The target is a bacterial protein containing a HicB-like antitoxin domain: MKEYHINIFYSEEDGGYIADIPDLDSCSAFGATPEEALREVERAKAAWIEAAKEAGKPIPPPRYRPVIYQVGR

The starting binder is an antibody Fv: VH: EVQLVESGAEVKKPGSSVKVSCKASGGSFYNYTVSWVRQAPGQGLEWMGRIILMFGSARYAQKFQGRVTITADESTSTAYMELSSLRSEDTAVYYCARNQMPIGAGALEYWGQGTTVTVSS VL: QSALTQPASVSGSLGQSVTISCTGTSSDVGGYDVRSWYQQHPGKAPNLMIYDTNRASGVSNRFSGSKSGNTASLTISGLQAEDEADYYCSSDRYALTAVFGGGTKLTVL

In silico complex, binder last:
Amino acid sequence: MKEYHINIFYSEEDGGYIADIPDLDSCSAFGATPEEALREVERAKAAWIEAAKEAGKPIPPPRYRPVIYQVGR
Amino acid sequence: EVQLVESGAEVKKPGSSVKVSCKASGGSFYNYTVSWVRQAPGQGLEWMGRIILMFGSARYAQKFQGRVTITADESTSTAYMELSSLRSEDTAVYYCARNQMPIGAGALEYWGQGTTVTVSS
Amino acid sequence: QSALTQPASVSGSLGQSVTISCTGTSSDVGGYDVRSWYQQHPGKAPNLMIYDTNRASGVSNRFSGSKSGNTASLTISGLQAEDEADYYCSSDRYALTAVFGGGTKLTVL
Repeated sequence: MKEYHINIFYSEEDGGYIADIPDLDSCSAFGATPEEALREVERAKAAWIEAAKEAGKPIPPPRYRPVIYQVGR
Repeated sequence: EVQLVESGAEVKKPGSSVKVSCKASGGSFYNYTVSWVRQAPGQGLEWMGRIILMFGSARYAQKFQGRVTITADESTSTAYMELSSLRSEDTAVYYCARNQMPIGAGALEYWGQGTTVTVSS
Repeated sequence: QSALTQPASVSGSLGQSVTISCTGTSSDVGGYDVRSWYQQHPGKAPNLMIYDTNRASGVSNRFSGSKSGNTASLTISGLQAEDEADYYCSSDRYALTAVFGGGTKLTVL
């Protein structure tokens, strides 16, 4: 029961926050606040999955893991 | 076979609006994103915006923000693009195109035939 | 406001190969990744040729796409007269927006 990873970050070019789900191709959304971006990407995720089911396309499992950098000392 | 058929050519006065339709056939309308792309005479392609059909959610290129409205009518399988406050530089062929993915702005797999809009001074 | 740079024109002889480049710029959130290539013959709508590493349905295996850094390339091998057209690269910015390159006119000699 793994959850999809969600990246939320500010974009200067767009003047707000982008939420992106790396495991689901082109599954992303925008919000003026991080909370709005999260709500919108959850809607996009639900829509993405529903469309894939209706089209008989496989649904990618949650596999993305963020990279953790170790800074030299 | 998916087909996108656009409305006929239009001649408009500066300051007016144009609304181009794009009727889809040969596939499911609900599970796609429709984009609008224009091309001025002798120029390149210019992406204008898209609508995610499942939620009726539209997003536009910054250049057109405030002048463009993209909508859809599921009952007729038709998307619309309305461009207001027309100027002579809006003279172009306007294409609708369907995304390969249900959500997204690119990967435009199917295209309409194009609608010529002429804005005469 | 194109974030993608293509040469204005390229040419090649029948049966040869040609490569069309497309260079994006970085943005504060990772830049525009070139994901697609389109062919457009005069007076006709564009046709999707390449999406990521995949050919669109019905596209000849003479067409291939590659990417290195923020430069994408479309390679057309075994040039035929009907390959003479305009070619556009495109990138999308997540599910928000897309942009096209300025286009490249391919002339087959």

Binder residues are marked HC (heavy chain) or LC (light chain), unmarked numbered residues belong to the target, and numbering is sequential along each chain. The HC mainly covers a helical face of the target, where Ala44, Ala47, Trp48 and Ala51 lie among Arg43, Glu50 and Glu54. The LC covers strands bearing Phe9, Ile18 and Phe30, and loops bearing the acidic Glu13, Asp14 and Asp25.

All structures, and all effects on binding, are computed rather than measured. Each trial modifies the best design so far, called the reference, and is compared with it.

HC Arg59 rests against the target's Phe30, so what does HC Arg59Glu do? The variant ranks lower. The glutamate cannot be placed reliably, leaving no new contacts to interpret. Arginine can stack on an aromatic ring, and a carboxylate is probably a poor replacement.

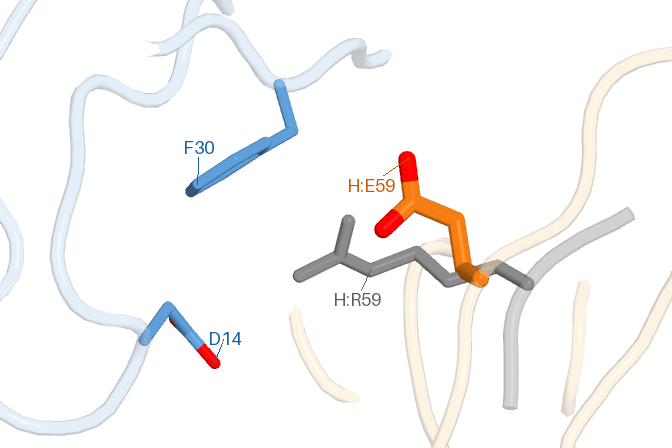
HC Arg59Glu is shown with the old side chain in gray, the new one in orange, and target Asp14 and Phe30 in blue. Throughout, dashed lines are the polar contacts of just the one model drawn; the text goes by what most predictions agree on, which may be fewer bonds.

What about HC Asn31His, where the asparagine touches Ala51 and hydrogen-bonds to Glu54? The substitution is predicted to be neutral and is not kept. Histidine preserves both interactions and also lies against Glu54, while a few contacts shift elsewhere. One polar side chain seems to stand in for another.

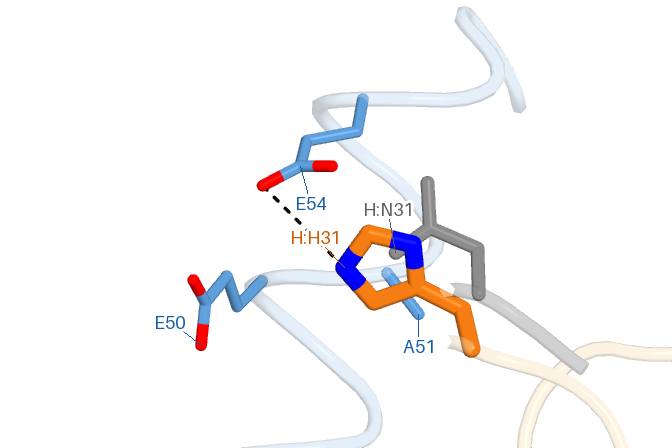
HC Asn31His appears beside target Glu50, Ala51 and Glu54.

How does HC Asn31His/LC Ala98Pro fare, repeating that change and also replacing a CDR-L3 alanine with no stable target contact? It ranks far lower. Neither new residue has a dependable position in the model. Since histidine alone is predicted to be harmless, suspicion falls on proline, whose constrained backbone may distort the loop.

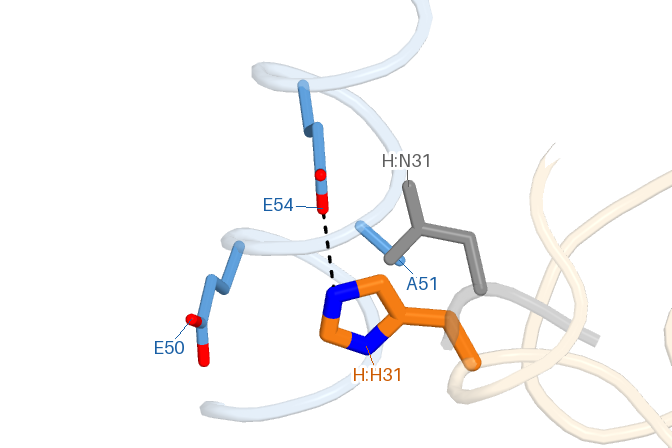
The HC Asn31His half of the pair appears with target Glu50, Ala51 and Glu54.

HC Phe55, in CDR-H2, lies against Arg43 and Ala44. What follows from HC Phe55Leu? It is predicted to be beneficial and becomes the reference. Leucine keeps both contacts, reaches Ala47 and gains a backbone hydrogen bond to Arg43. Elsewhere, LC Tyr94 gains a backbone hydrogen bond to Ser28, while HC Ile103 leaves Ala44. The smaller, branched side chain may settle against the helix more easily than a flat ring.

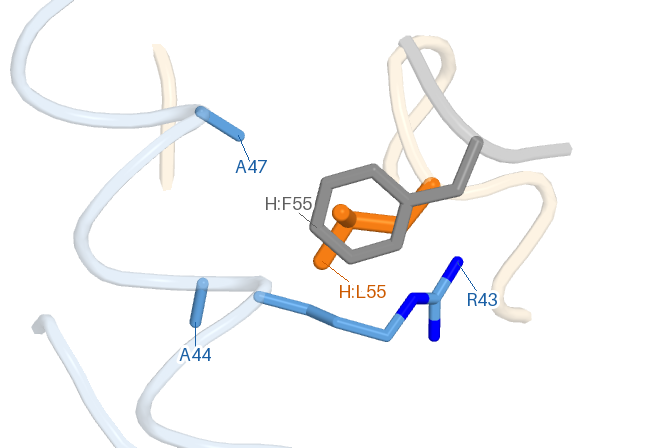
HC Phe55Leu is drawn with target Arg43, Ala44 and Ala47.

In this reference, HC Asn31 only grazes Ala51 and Glu54. Where does HC Asn31Ile rank? Higher, and it is carried forward. Isoleucine fits against Ala51, Glu54 and Ala55. Alanine methyl groups and the carbon stem of glutamate offer a nonpolar surface, which plausibly suits isoleucine better than asparagine or histidine.

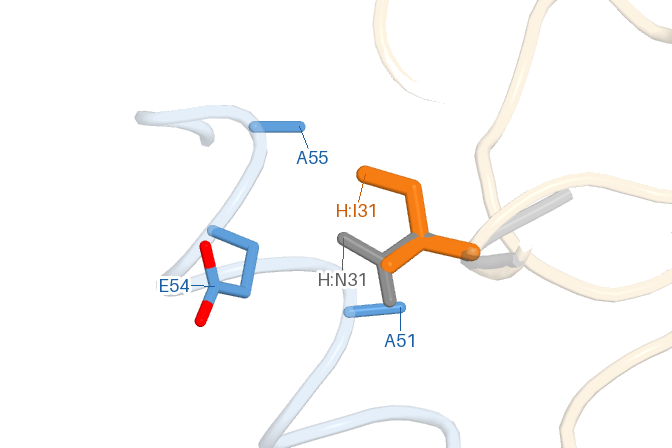
Target Ala51, Glu54 and Ala55 are shown with HC Asn31Ile.

What happens with LC Val29Ile, which adds one carbon to a CDR-L1 residue touching Phe9? The change is predicted to be harmful. Isoleucine makes no lasting target contact, and LC Tyr32 stops leaning on Glu13. The extra bulk may shift the loop.

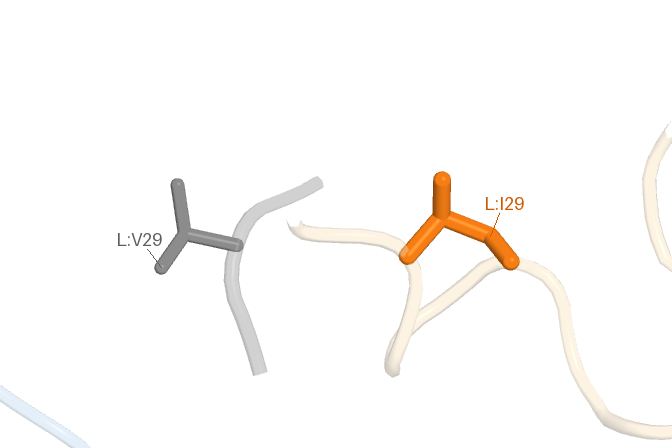
LC Val29Ile is shown with the old binder overlaid on the new pose, and no target residue near enough to draw.

LC Arg35 forms a salt bridge with Asp25, and LC Leu96 contacts Ile18. What is the effect of LC Arg35Lys/Leu96Asp? The pair ranks lower. Lysine loses the bridge, aspartate merely brushes Ser26, and LC Arg93 loses its hydrogen bond to Ser11, although some contacts form elsewhere. Lysine's shorter reach and a charge beside the hydrophobic strands could both contribute, but this trial cannot separate them.

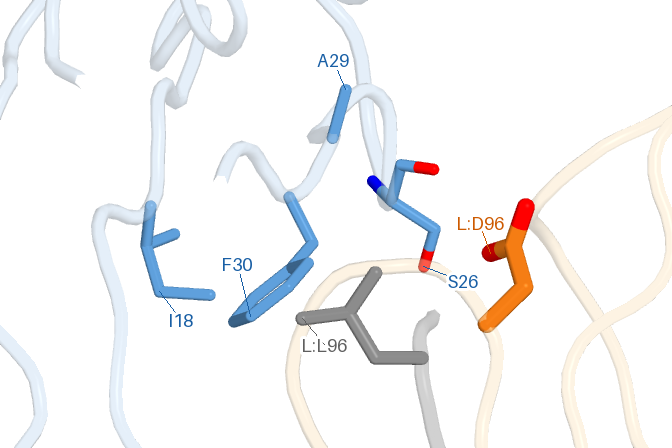
LC Leu96Asp appears with target Ile18, Ser26, Ala29 and Phe30.

In CDR-L3, LC Arg93 hydrogen-bonds to Ser11, touches Glu13 and forms a salt bridge with Asp14. How does LC Arg93Tyr compare? It is predicted to be strongly deleterious. Tyrosine keeps the Ser11 bond and meets Ile18, but gives up both acidic partners. Positive charge facing this loop appears to matter more than added nonpolar contact.

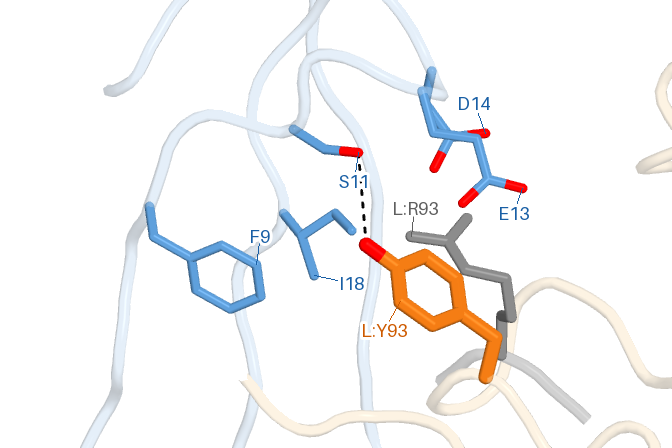
LC Arg93Tyr is drawn with target Phe9, Ser11, Glu13, Asp14 and Ile18.

Its neighbor LC Tyr94 spans Phe9, Ile18 and Asp20, so what comes of LC Tyr94Asn? The design ranks lower. Asparagine retains Ile18 and makes a backbone hydrogen bond to Ser28, but the Phe9 and Asp20 contacts disappear, as does the bond from LC Arg93 to Ser11. A small amide probably cannot cover the strands as the ring does.

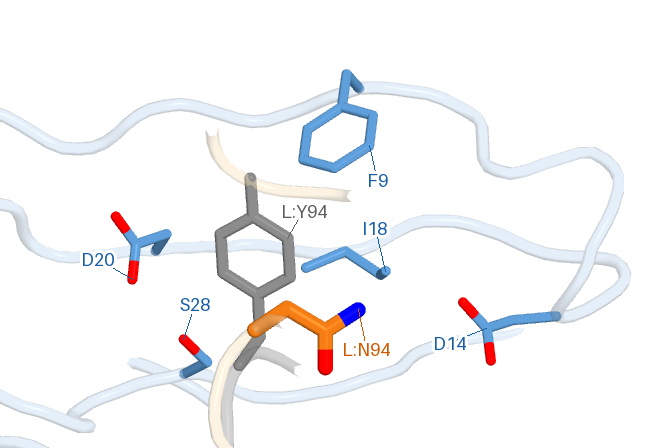
LC Tyr94Asn is shown among target Phe9, Asp14, Ile18, Asp20 and Ser28.

HC Leu55 contacts Arg43, Ala44 and Ala47, whereas HC Ala105 in CDR-H3 has no consistent partner. What does HC Leu55Phe/Ala105Val yield? A design that ranks far lower. Phenylalanine loses Ala47 and the backbone bond to Arg43, and valine scarcely reaches Ser26. Undoing the earlier leucine gain likely accounts for part of the drop, but the contacts do not explain its size.

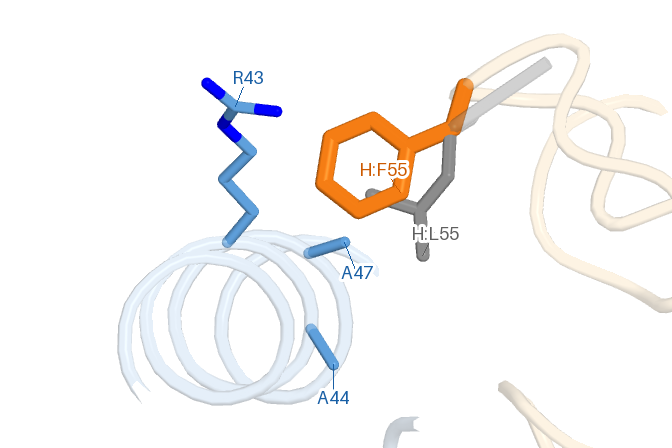
HC Leu55Phe appears with target Arg43, Ala44 and Ala47.

HC Tyr30 hydrogen-bonds to Glu50, and LC Asp92 skims Ser26. How does HC Tyr30Arg/LC Asp92Ser turn out? The pair is predicted to be helpful, and both substitutions enter the reference. Arginine forms salt bridges with Glu50 and Glu54, while serine has no regular target contact. LC Asp28 also gains contacts with Ser11 and Glu12, and LC Asp52 no longer sits near the like-charged Asp25. Both substitutions make the binder more positive, which may suit this acidic site, though neither can be credited alone.

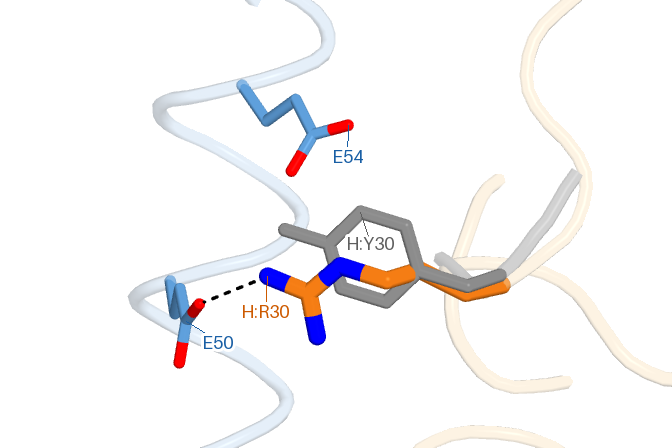
HC Tyr30Arg is drawn beside target Glu50 and Glu54.

With HC Leu55 still on Arg43, Ala44 and Ala47, and LC Ala95 against Ser26, what does HC Leu55Phe/LC Ala95Gly do? It ranks lower. Phenylalanine keeps those helix contacts but again lacks the backbone bond to Arg43, and glycine hardly meets Ser26. The result fits a preference for leucine, although glycine may also loosen CDR-L3.

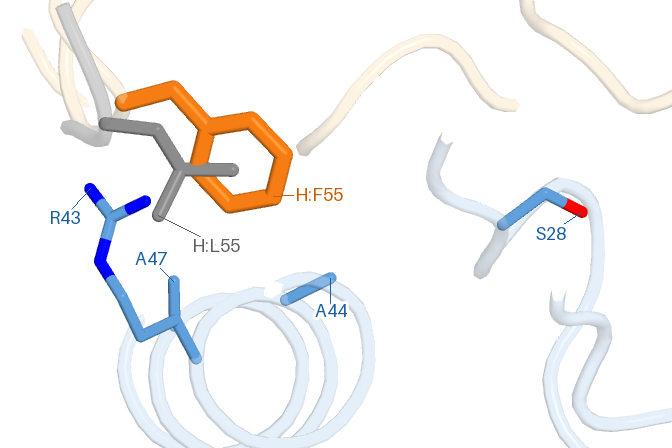
HC Leu55Phe is shown with target Ser28, Arg43, Ala44 and Ala47.

LC Val29 now touches Phe9 and Ser11, and LC Leu96 lies on Ile18, Ala29 and Phe30. What about LC Val29Met/Leu96Glu? The combination is predicted to be deleterious. Methionine keeps only Phe9, and glutamate trades the hydrophobic patch for a faint contact with Ser28. An acid again looks ill suited to that patch, though methionine may share the blame.

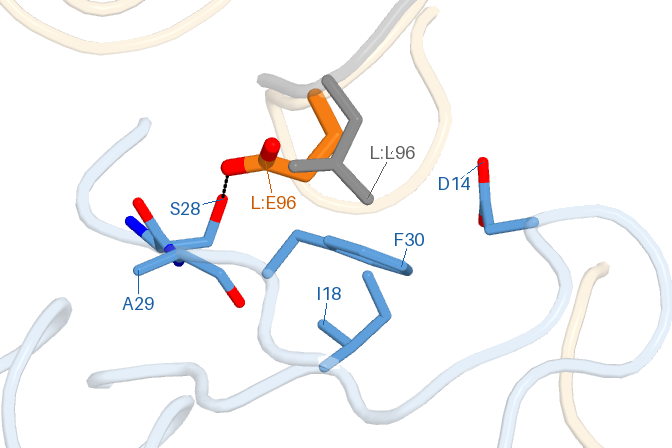
LC Leu96Glu appears with target Asp14, Ile18, Ser28, Ala29 and Phe30.

What is the effect of LC Arg35His, changing only the salt-bridge partner of Asp25? It is predicted to be harmful. Histidine finds no stable target contact, and LC Val29 leaves Ser11. Shorter and mostly uncharged, histidine presumably cannot engage an aspartate that lysine also misses.

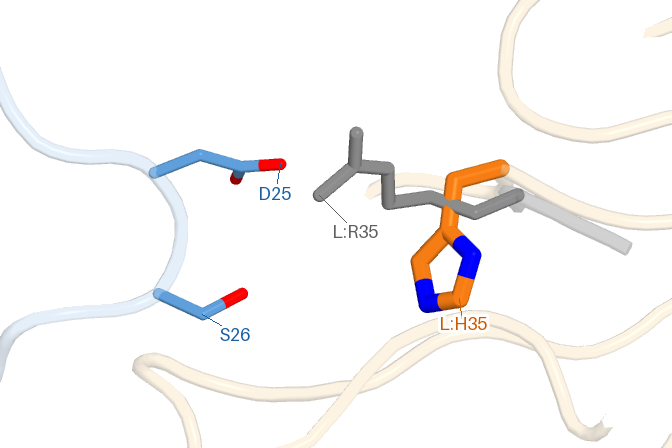
LC Arg35His is drawn with target Asp25 and Ser26.

HC Ala105 sits at the fringe of Asp25 and Ser26 in this reference. How does HC Ala105Phe fare? It is predicted to be neutral, so the reference stands. A backbone hydrogen bond to Ser26 forms, while LC Leu96 loses Ala29 and Phe30, and these effects may cancel. Bulk alone at this position therefore seems an unlikely explanation for the drop in the trial with HC Ala105Val.

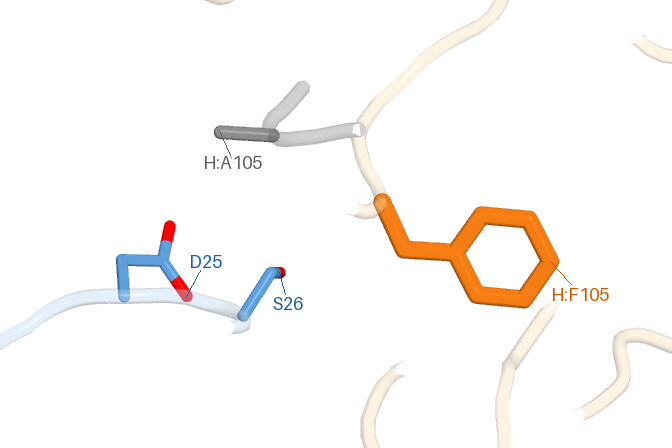
HC Ala105Phe is shown with target Asp25 and Ser26.

The best design overall carries HC Tyr30Arg/Asn31Ile/Phe55Leu and LC Asp92Ser. It ranks far higher than the start, and its interface is predicted with confidence.

Its sequence is: VH: EVQLVESGAEVKKPGSSVKVSCKASGGSFRIYTVSWVRQAPGQGLEWMGRIILMLGSARYAQKFQGRVTITADESTSTAYMELSSLRSEDTAVYYCARNQMPIGAGALEYWGQGTTVTVSS VL: QSALTQPASVSGSLGQSVTISCTGTSSDVGGYDVRSWYQQHPGKAPNLMIYDTNRASGVSNRFSGSKSGNTASLTISGLQAEDEADYYCSSSRYALTAVFGGGTKLTVL

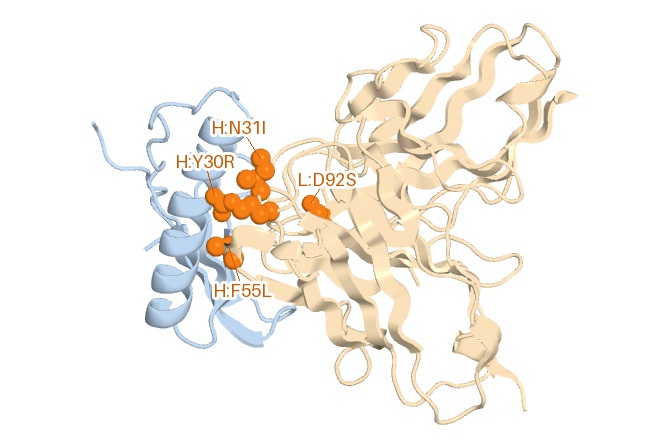
The whole final complex shows the target in pale blue, the binder in pale orange, and side chains that differ from the start as orange spheres.

On the target's helix, the predictions favor branched aliphatic side chains over the alanines, namely HC Ile31 and HC Leu55, alongside the unchanged HC Met54, HC Pro102 and HC Ile103. On the strands, they favor the broad ring of LC Tyr94, the compact LC Val29 and probably the nonpolar LC Leu96. Opposite the acidic residues, they favor arginine: LC Arg93 for Glu13 and Asp14, LC Arg35 for Asp25, and HC Arg30 for Glu50 and Glu54, the last tested only together with LC Ser92.

The predictions argue against replacing those LC arginines, reversing the charge of HC Arg59, shrinking LC Tyr94, enlarging LC Val29 or returning HC Leu55 to phenylalanine. Less directly, through paired substitutions, they also disfavor an acid in place of LC Leu96 and a proline in place of LC Ala98.